# Mutating a minibinder against ZapA

An arginine juts from a β-strand of ZapA, placing a positive charge beside a broad stretch of hydrophobic surface. It marks one end of our site on this cell division protein from Bacilli, which we approach with a 79-residue minibinder. Structures and outcomes here are all predictions, with no binding measurements behind them.

Target: MQILCHPATPVIQSIVSLGGAFGVAEKNKVTVTIHNRTYTIVGNEPEEHVKLVARLVDEKMQEIYEANKHLDSTKLAVLTALNTMNDYIKLKEEHEELLKLLEEEK

Starting binder: NNNDGATDFIEFDVDEGTITVDVESEDPDPERLQRLKAEALAIAATIGILIIMSKPGEKAEKLLKAGMKNIMAMLKKLQ

Modelled complex:
């Protein structure tokens, strides 16, 4: 199923792909609000989980916003993504290092 | 308040990894559209990271096992 269809619509539609995995699953559409902007999250994740993730993102953005109230919404979102990616990388590195230690020591 | 002329739809398909940004404006400012796309991409990336980290599976199980072992080791030192 091609995502990039060519209907003659009055709105501009841009598709940005974050990954290449092609999945087949039942899809939920969950509408959430993050820092005063509405997002529709489509996937097979339970609605309760999507809402939890959205709340965590909103809380992190609010914390950053409180520390830097001059940030526009774009810079705020990018900084939030960078902080989250950094936390993920640190956690992944710690996880991998711990696994290596467990394989070497018991 | 600003729903009548600037209502934008941002849809993130987690499984496909695609973001759709639909702008209601008939002739949107290209710079504003690019900023909206960047904002949507950043938020979608953040959501995707958190969803990946929270999925049960190999990574979650390994992390849990490692965390439990580390906690038990710390408890033994504290007695």
């Amino acid at each position: 199923m091609q995502i990039l269809c060519h209907p003659a619509t009055p709105v501009i539609q841009s598709i940005v792909s974050l990954g290449g995995a092609f999945g087949v699953a039942e899809k939920n559409k969950v509408t959430v609000t993050i820092h005063n902007r509405t997002y529709t999250i489509v996937g097979n994740e339970p609605e309760e989980h999507v809402k939890l993730v959205a709340r965590l993102v909103d809380e992190k953005m609010q914390e950053i916003y409180e520390a830097n109230k001059h940030l526009d919404s774009t810079k705020l979102a990018v900084l939030t993504a960078l902080n989250t990616m950094n936390d993920y990388i640190k956690l992944k590195e710690e996880h991998e290092e711990l696994l290596k230690l467990l394989e070497e020591e018991k | 308040n600003n729903n009548d002329g600037a209502t934008d739809f941002i849809e993130f398909d987690v499984d496909e990894g695609t973001i759709t940004v639909d702008v209601e404006s008939e002739d949107p400012d290209p710079e504003r559209l690019q900023r909206l796309k960047a904002e949507a991409l950043a938020i979608a990336a953040t959501i995707g990271i958190l969803i990946i980290m929270s999925k049960p599976g190999e990574k979650a199980e390994k992390l849990l096992k490692a965390g439990m072992k580390n906690i038990m080791a710390m408890l033994k030192k504290l007695q």

That arginine is target R37, and it initially forms salt bridges with binder D8 and E39. The binder's first strand pairs with the backbone of target T40 and V42, while its first helix lays I43, T46, I47, I49 and L50 against a mostly helical surface. Each design is built from the best so far, called the reference, and compared with it.

## 1. I19L

I19L, in the binder's second strand, is computed to be neutral. The pose shifts, but neither isoleucine nor its isomer leucine keeps a lasting contact with ZapA. The starting binder remains the reference.

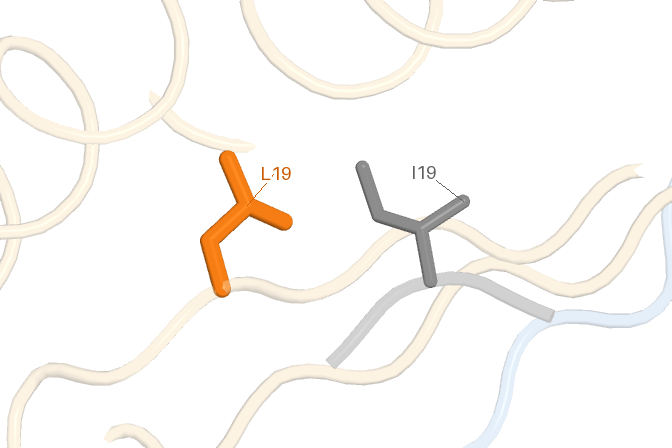
I19L, with the old side chain gray and the new one orange; target residues, blue in other close-ups, are too distant to be drawn. These views use one predicted model apiece and draw its polar contacts as dashes; only those that persist from model to model count as bonds in the text.

## 2. I19T

At the same position, I19T is computed to be strongly unfavorable. The binder no longer has a reliable placement. Since leucine is tolerated, this position probably needs a sizeable hydrophobic side chain to support the binder's own fold.

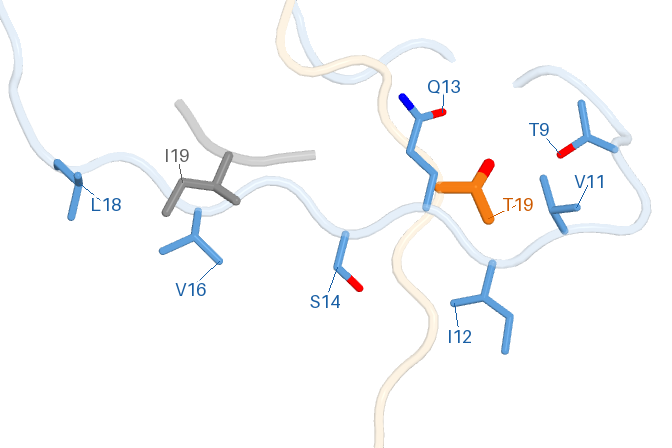
I19T overlaid on the reference pose, with target residues including V11, I12, V16 and L18.

## 3. A38R

A38R, in the first helix, is computed to be highly unfavorable. The alanine only grazes target T74, and with arginine no convincing complex forms. There may be too little room for a long, charged side chain.

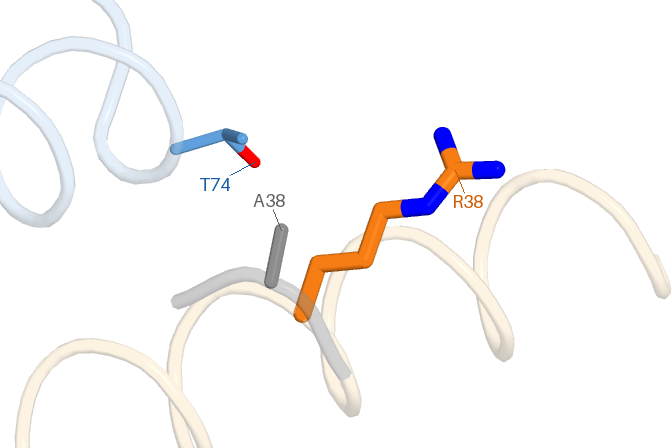
A38R with target T74.

## 4. I52A

Shortening a first-helix side chain with I52A is computed to be favorable. Neither residue holds a steady target contact; the pose shifts, and binder I51 loses its packing against target V53. The contacts do not explain the gain. I52A is carried forward in the new reference.

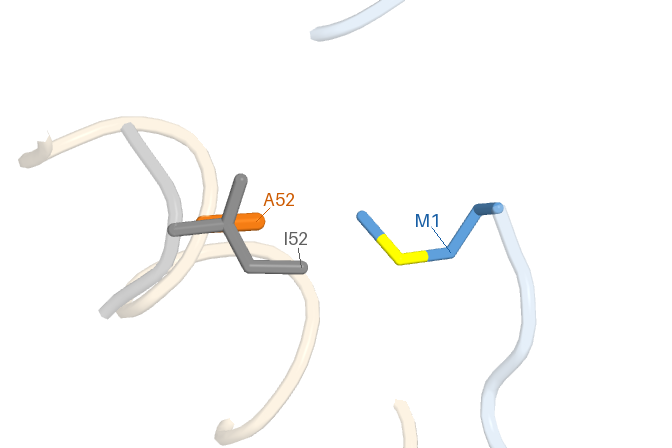
I52A with target M1.

## 5. I47M

For I47M, the computed effect is strongly unfavorable. The first-helix isoleucine rests against target V53, whereas the methionine variant cannot be placed with confidence. Both are hydrophobic, so the compact, branched shape of isoleucine may be what matters.

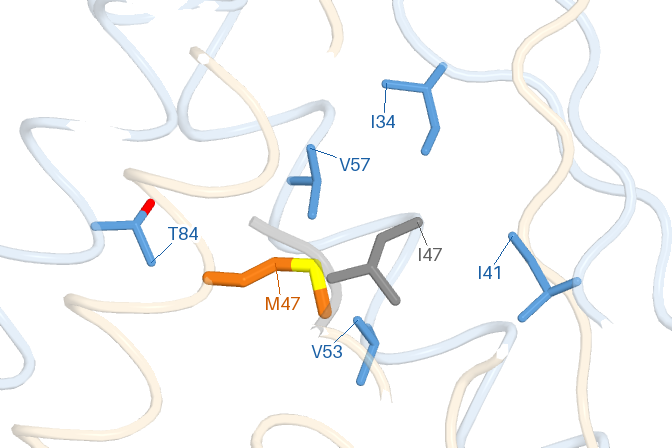
I47M overlaid on the reference pose, with target I34, I41, V53, V57 and T84.

## 6. G17Y

G17Y, in the second strand, is computed to be very unfavorable. Glycine has no regular target partner, while tyrosine lies against target G43 and E45 and hydrogen-bonds to the latter.

However, the pose shifts. Binder T18 and T20 now pair with the backbone of target V42 and T40, while binder I10 loses its hold on target Y39 and T40. The second strand appears to displace the first, apparently a poor exchange despite the new contacts.

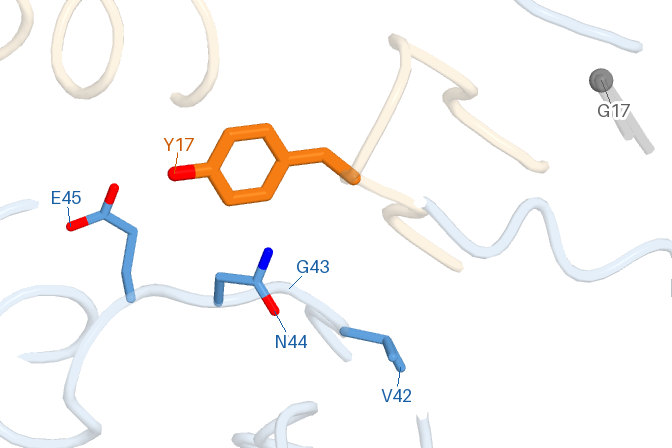
G17Y with target V42, G43, N44 and E45.

## 7. D13I and G17M

Together, D13I and G17M are computed to be strongly unfavorable. In the reference, first-strand D13 brushes target K27 and binder G17 makes no steady contact; the variant finds no dependable pose. Another bulky replacement for glycine is a plausible cause, but the two mutations cannot be separated.

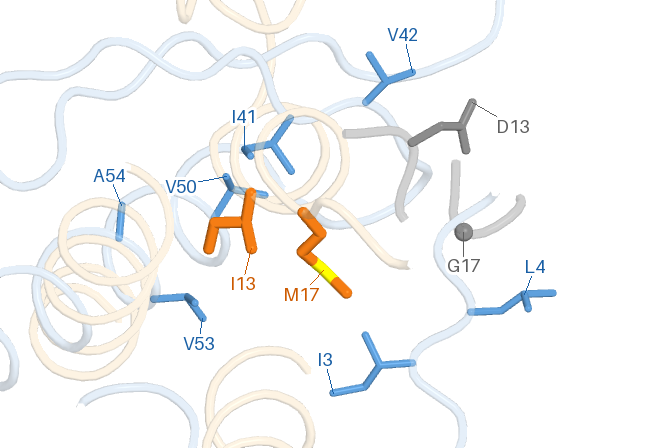
G17M and D13I overlaid on the reference pose, with target residues including I41, V42, V50 and V53.

## 8. V14A and A44L

Combining V14A in a loop with A44L in the first helix is computed to be highly unfavorable. Neither original residue consistently touches ZapA in the reference, yet the binder's placement becomes uncertain. Either mutation might disturb its fold.

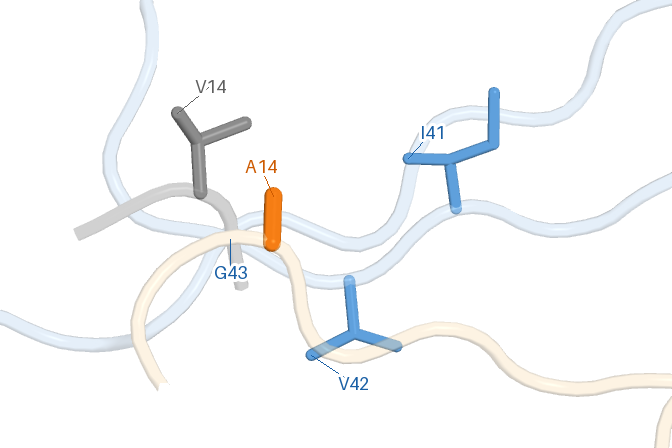
V14A with target I41, V42 and G43.

## 9. D8I

D8I, in the first strand, is computed to be favorable. In the current reference, the aspartate no longer keeps its initial salt bridge or any steady contact. Isoleucine packs against target R37 and Y39 and makes a backbone hydrogen bond with T40. As the pose shifts, binder I10 also reaches target I41.

Isoleucine suits β-strands and can cover both an aromatic ring and the nonpolar stem of an arginine, which may explain the gain. D8I joins I52A in the reference.

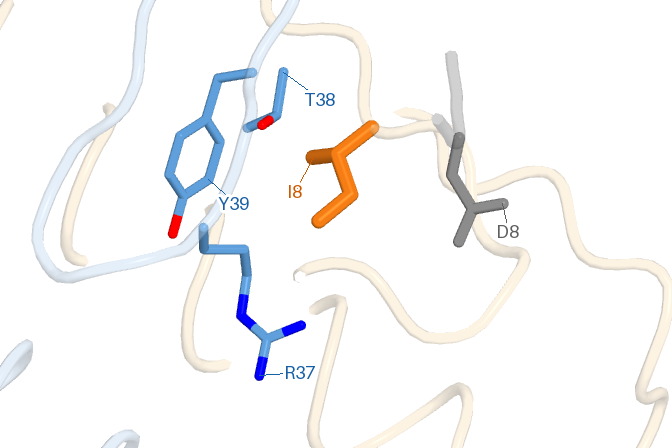
D8I with target R37, T38 and Y39.

## 10. I43E and I49E

The first-helix pair I43E and I49E is computed to be strongly unfavorable. Binder I43 normally nestles among target I34, Y39, M61 and A77, and binder I49 against target T84, M85 and Y88. With glutamates, no credible pose emerges. Burying charge is the likely cost, though each mutation's share is unknown.

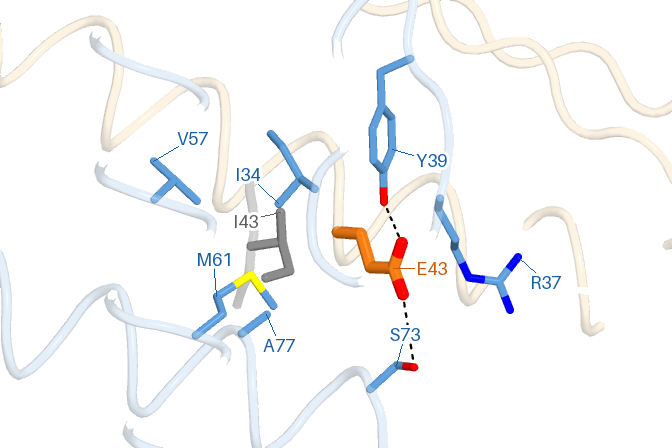
I43E with target residues including I34, Y39, M61 and A77.

## 11. L64A

In the second helix, L64A is computed to make little difference. Alanine still meets target Y88, as leucine does, suggesting that the extra bulk is dispensable. Binder D13 gains a salt bridge to target K27 and binder M53 reaches target L91, but the reference stays.

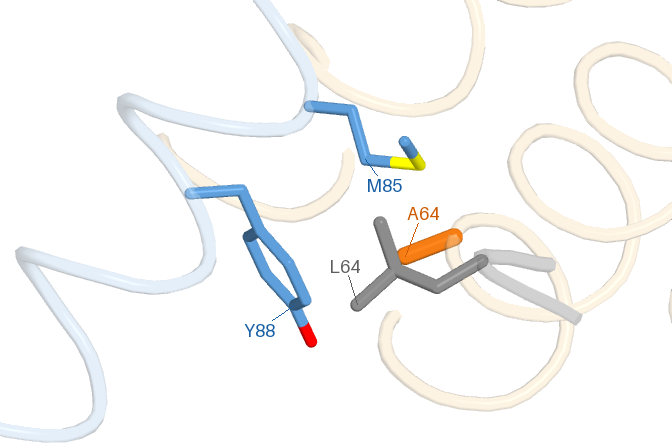
L64A with target M85 and Y88.

## 12. F9T and M74A

F9T in the first strand and M74A in the second helix are jointly computed to be strongly favorable. Phenylalanine packs against target T40, whereas threonine only skims T40 and V42. Binder position 74 has marginal contact with target V78 either way.

Elsewhere, binder D13, V14 and D15 gain hydrogen bonds to target N44, while binder E39 stops packing against target R37. Less bulk may let the strand and following loop settle better, although neither mutation can be credited alone. Both enter the reference.

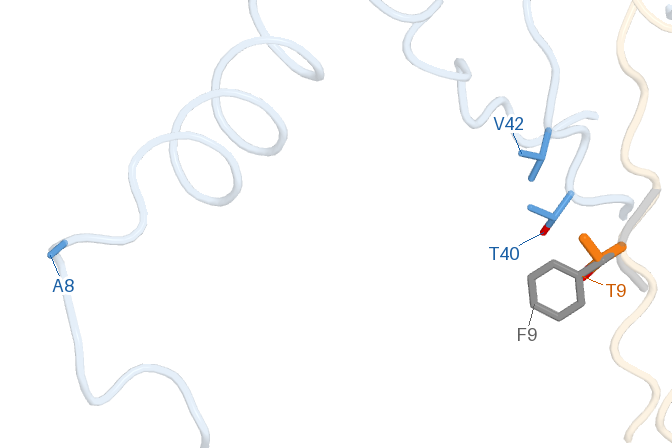
F9T with target A8, T40 and V42.

## 13. I43Y

The computed effect of I43Y is neutral. Tyrosine keeps isoleucine's contacts with target I34, Y39, M61 and A77 and adds V57 and T80. The pocket seems to accept a larger uncharged side chain without rewarding it, so the reference keeps isoleucine.

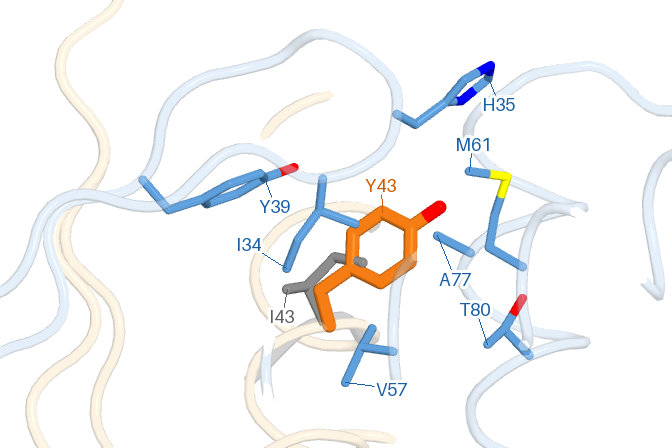
I43Y with target residues including I34, Y39, V57, M61, A77 and T80.

## 14. E11Q

Removing a first-strand charge with E11Q is computed to be neither favorable nor unfavorable. Glutamate forms a salt bridge with target K27 and leans on V42; glutamine merely grazes V42. The bridge may be worth little, or new contacts, such as binder N3 with target T38, may compensate. The reference is unchanged.

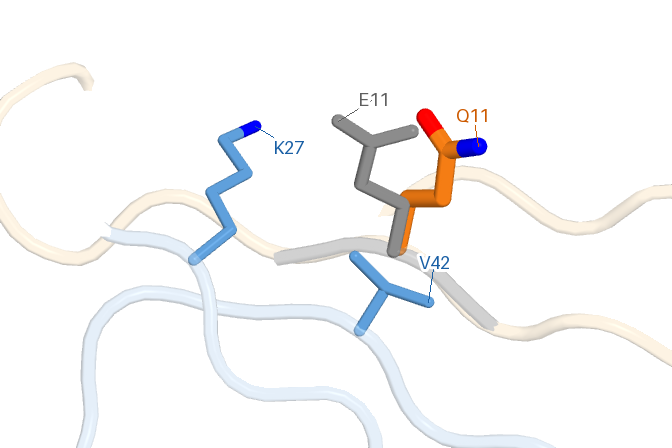
E11Q with target K27 and V42.

## 15. A6Y and I49F

A6Y in the first strand and I49F in the first helix are computed to be neutral as a pair. Binder position 6 hardly meets target R37 before or after. Phenylalanine retains target T84 and M85 but loses Y88, and binder E39 loses its salt bridge to target R37. Binder T46 gains a hydrogen bond to the backbone of target A81, so gains and losses may cancel. Neither mutation is kept.

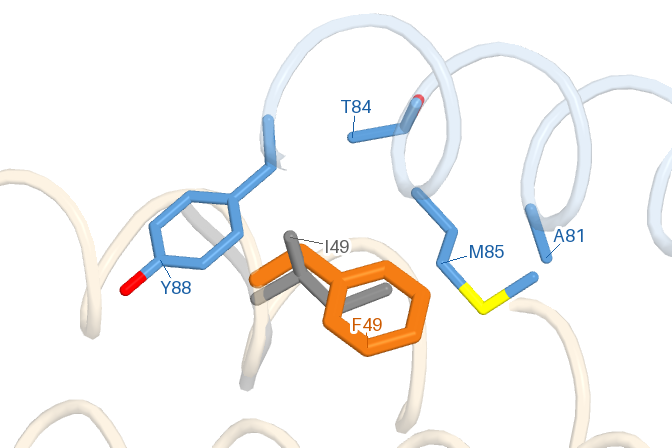
I49F with target A81, T84, M85 and Y88.

## 16. E11P

E11P is computed to leave the design level with the reference, which stays. Like glutamine, proline gives up the salt bridge to target K27 and most contact with V42. Proline often disrupts strands, but may be tolerated because its neighbors, binder I10 and F12, supply the backbone bonds to ZapA here.

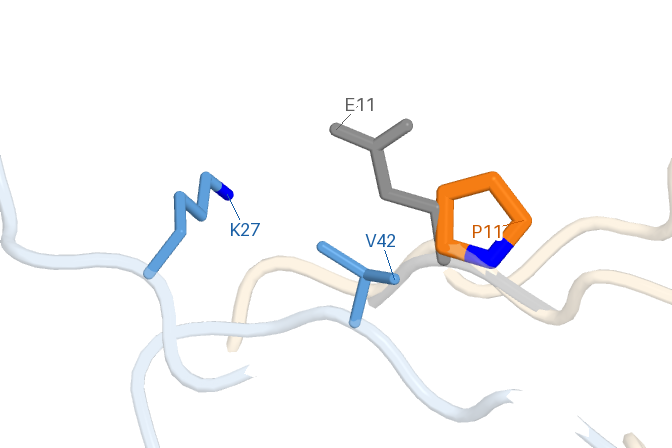
E11P with target K27 and V42.

## 17. I10V

With I10V, the computed change is negligible. Valine preserves the first strand's backbone bonds to target T40 and V42 and its packing on I41, but does not reach Y39. Strand pairing probably matters more than that extra reach. The reference retains isoleucine.

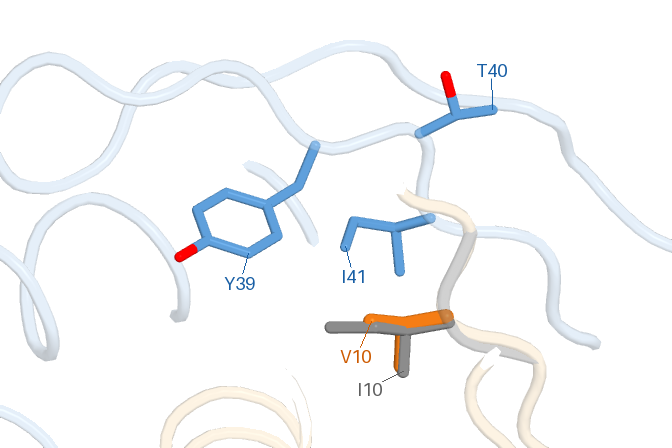
I10V with target Y39, T40 and I41.

## 18. S54H

At the end of the first helix, S54H is computed to be neutral. Serine lightly touches target E45 and H49, while histidine packs against H49 and hydrogen-bonds to it. Such a peripheral bond may merely replace one with water. The mutation is not kept.

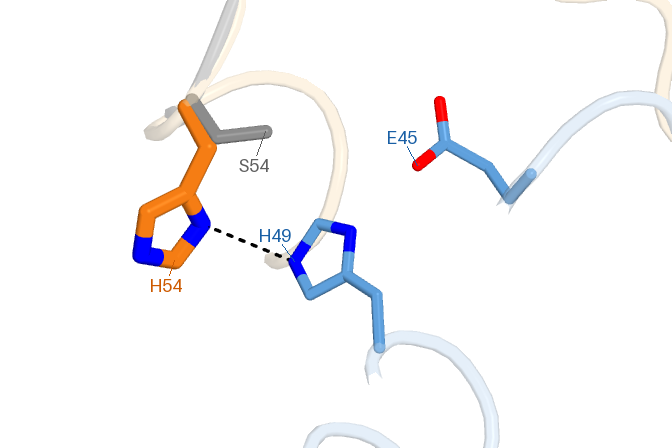
S54H with target E45 and H49.

## What ZapA wants from a binder

The best overall is design 12, carrying D8I, F9T, I52A and M74A. It is computed to be far more favorable than the start, with a confidently predicted interface.

Final binder: NNNDGATITIEFDVDEGTITVDVESEDPDPERLQRLKAEALAIAATIGILIAMSKPGEKAEKLLKAGMKNIMAALKKLQ

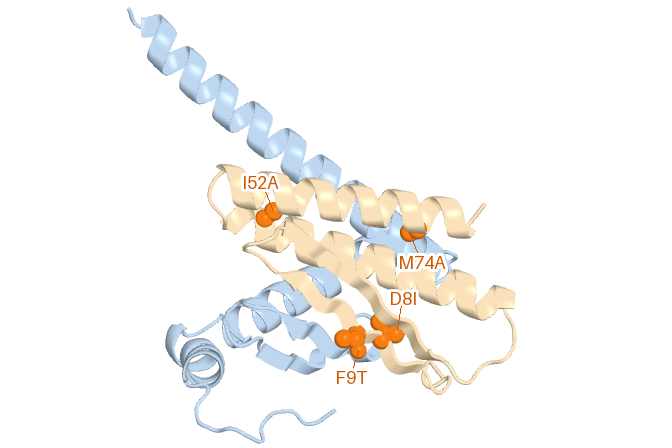
The final complex, with ZapA pale blue, the binder pale orange and side chains that differ from the start as orange spheres.

The predictions favor a first strand paired with the backbone of target T40 and V42. Hydrophobic residues at binder positions 8, 10 and 12 cover target R37, Y39 and I41: isoleucine beats aspartate at 8, and valine also serves at 10. Binder residues 13 to 15 hydrogen-bond to target N44, while binder position 11 can do without its charge.

Along the first helix, they favor a small residue at 38, isoleucine over methionine at 47, and uncharged, largely hydrophobic side chains at 43 and 49, where aromatics are tolerated. Binder T46 and L50 extend this face, and second-helix M68, I71 and L75 cover the target helix around V78 and M85. At the margins, binder R35, E39 and K55 form salt bridges with target D72, R37 and E45, respectively.

Smaller residues are favored at binder position 52, and at 9 and 74 together, despite little direct contact. The predictions argue against arginine at 38, glutamates at 43 and 49 together, threonine at 19, V14A combined with A44L, and probably any bulk at 17. Extra contacts alone do not ensure a better predicted design, especially when they come at the expense of the first strand's pairing.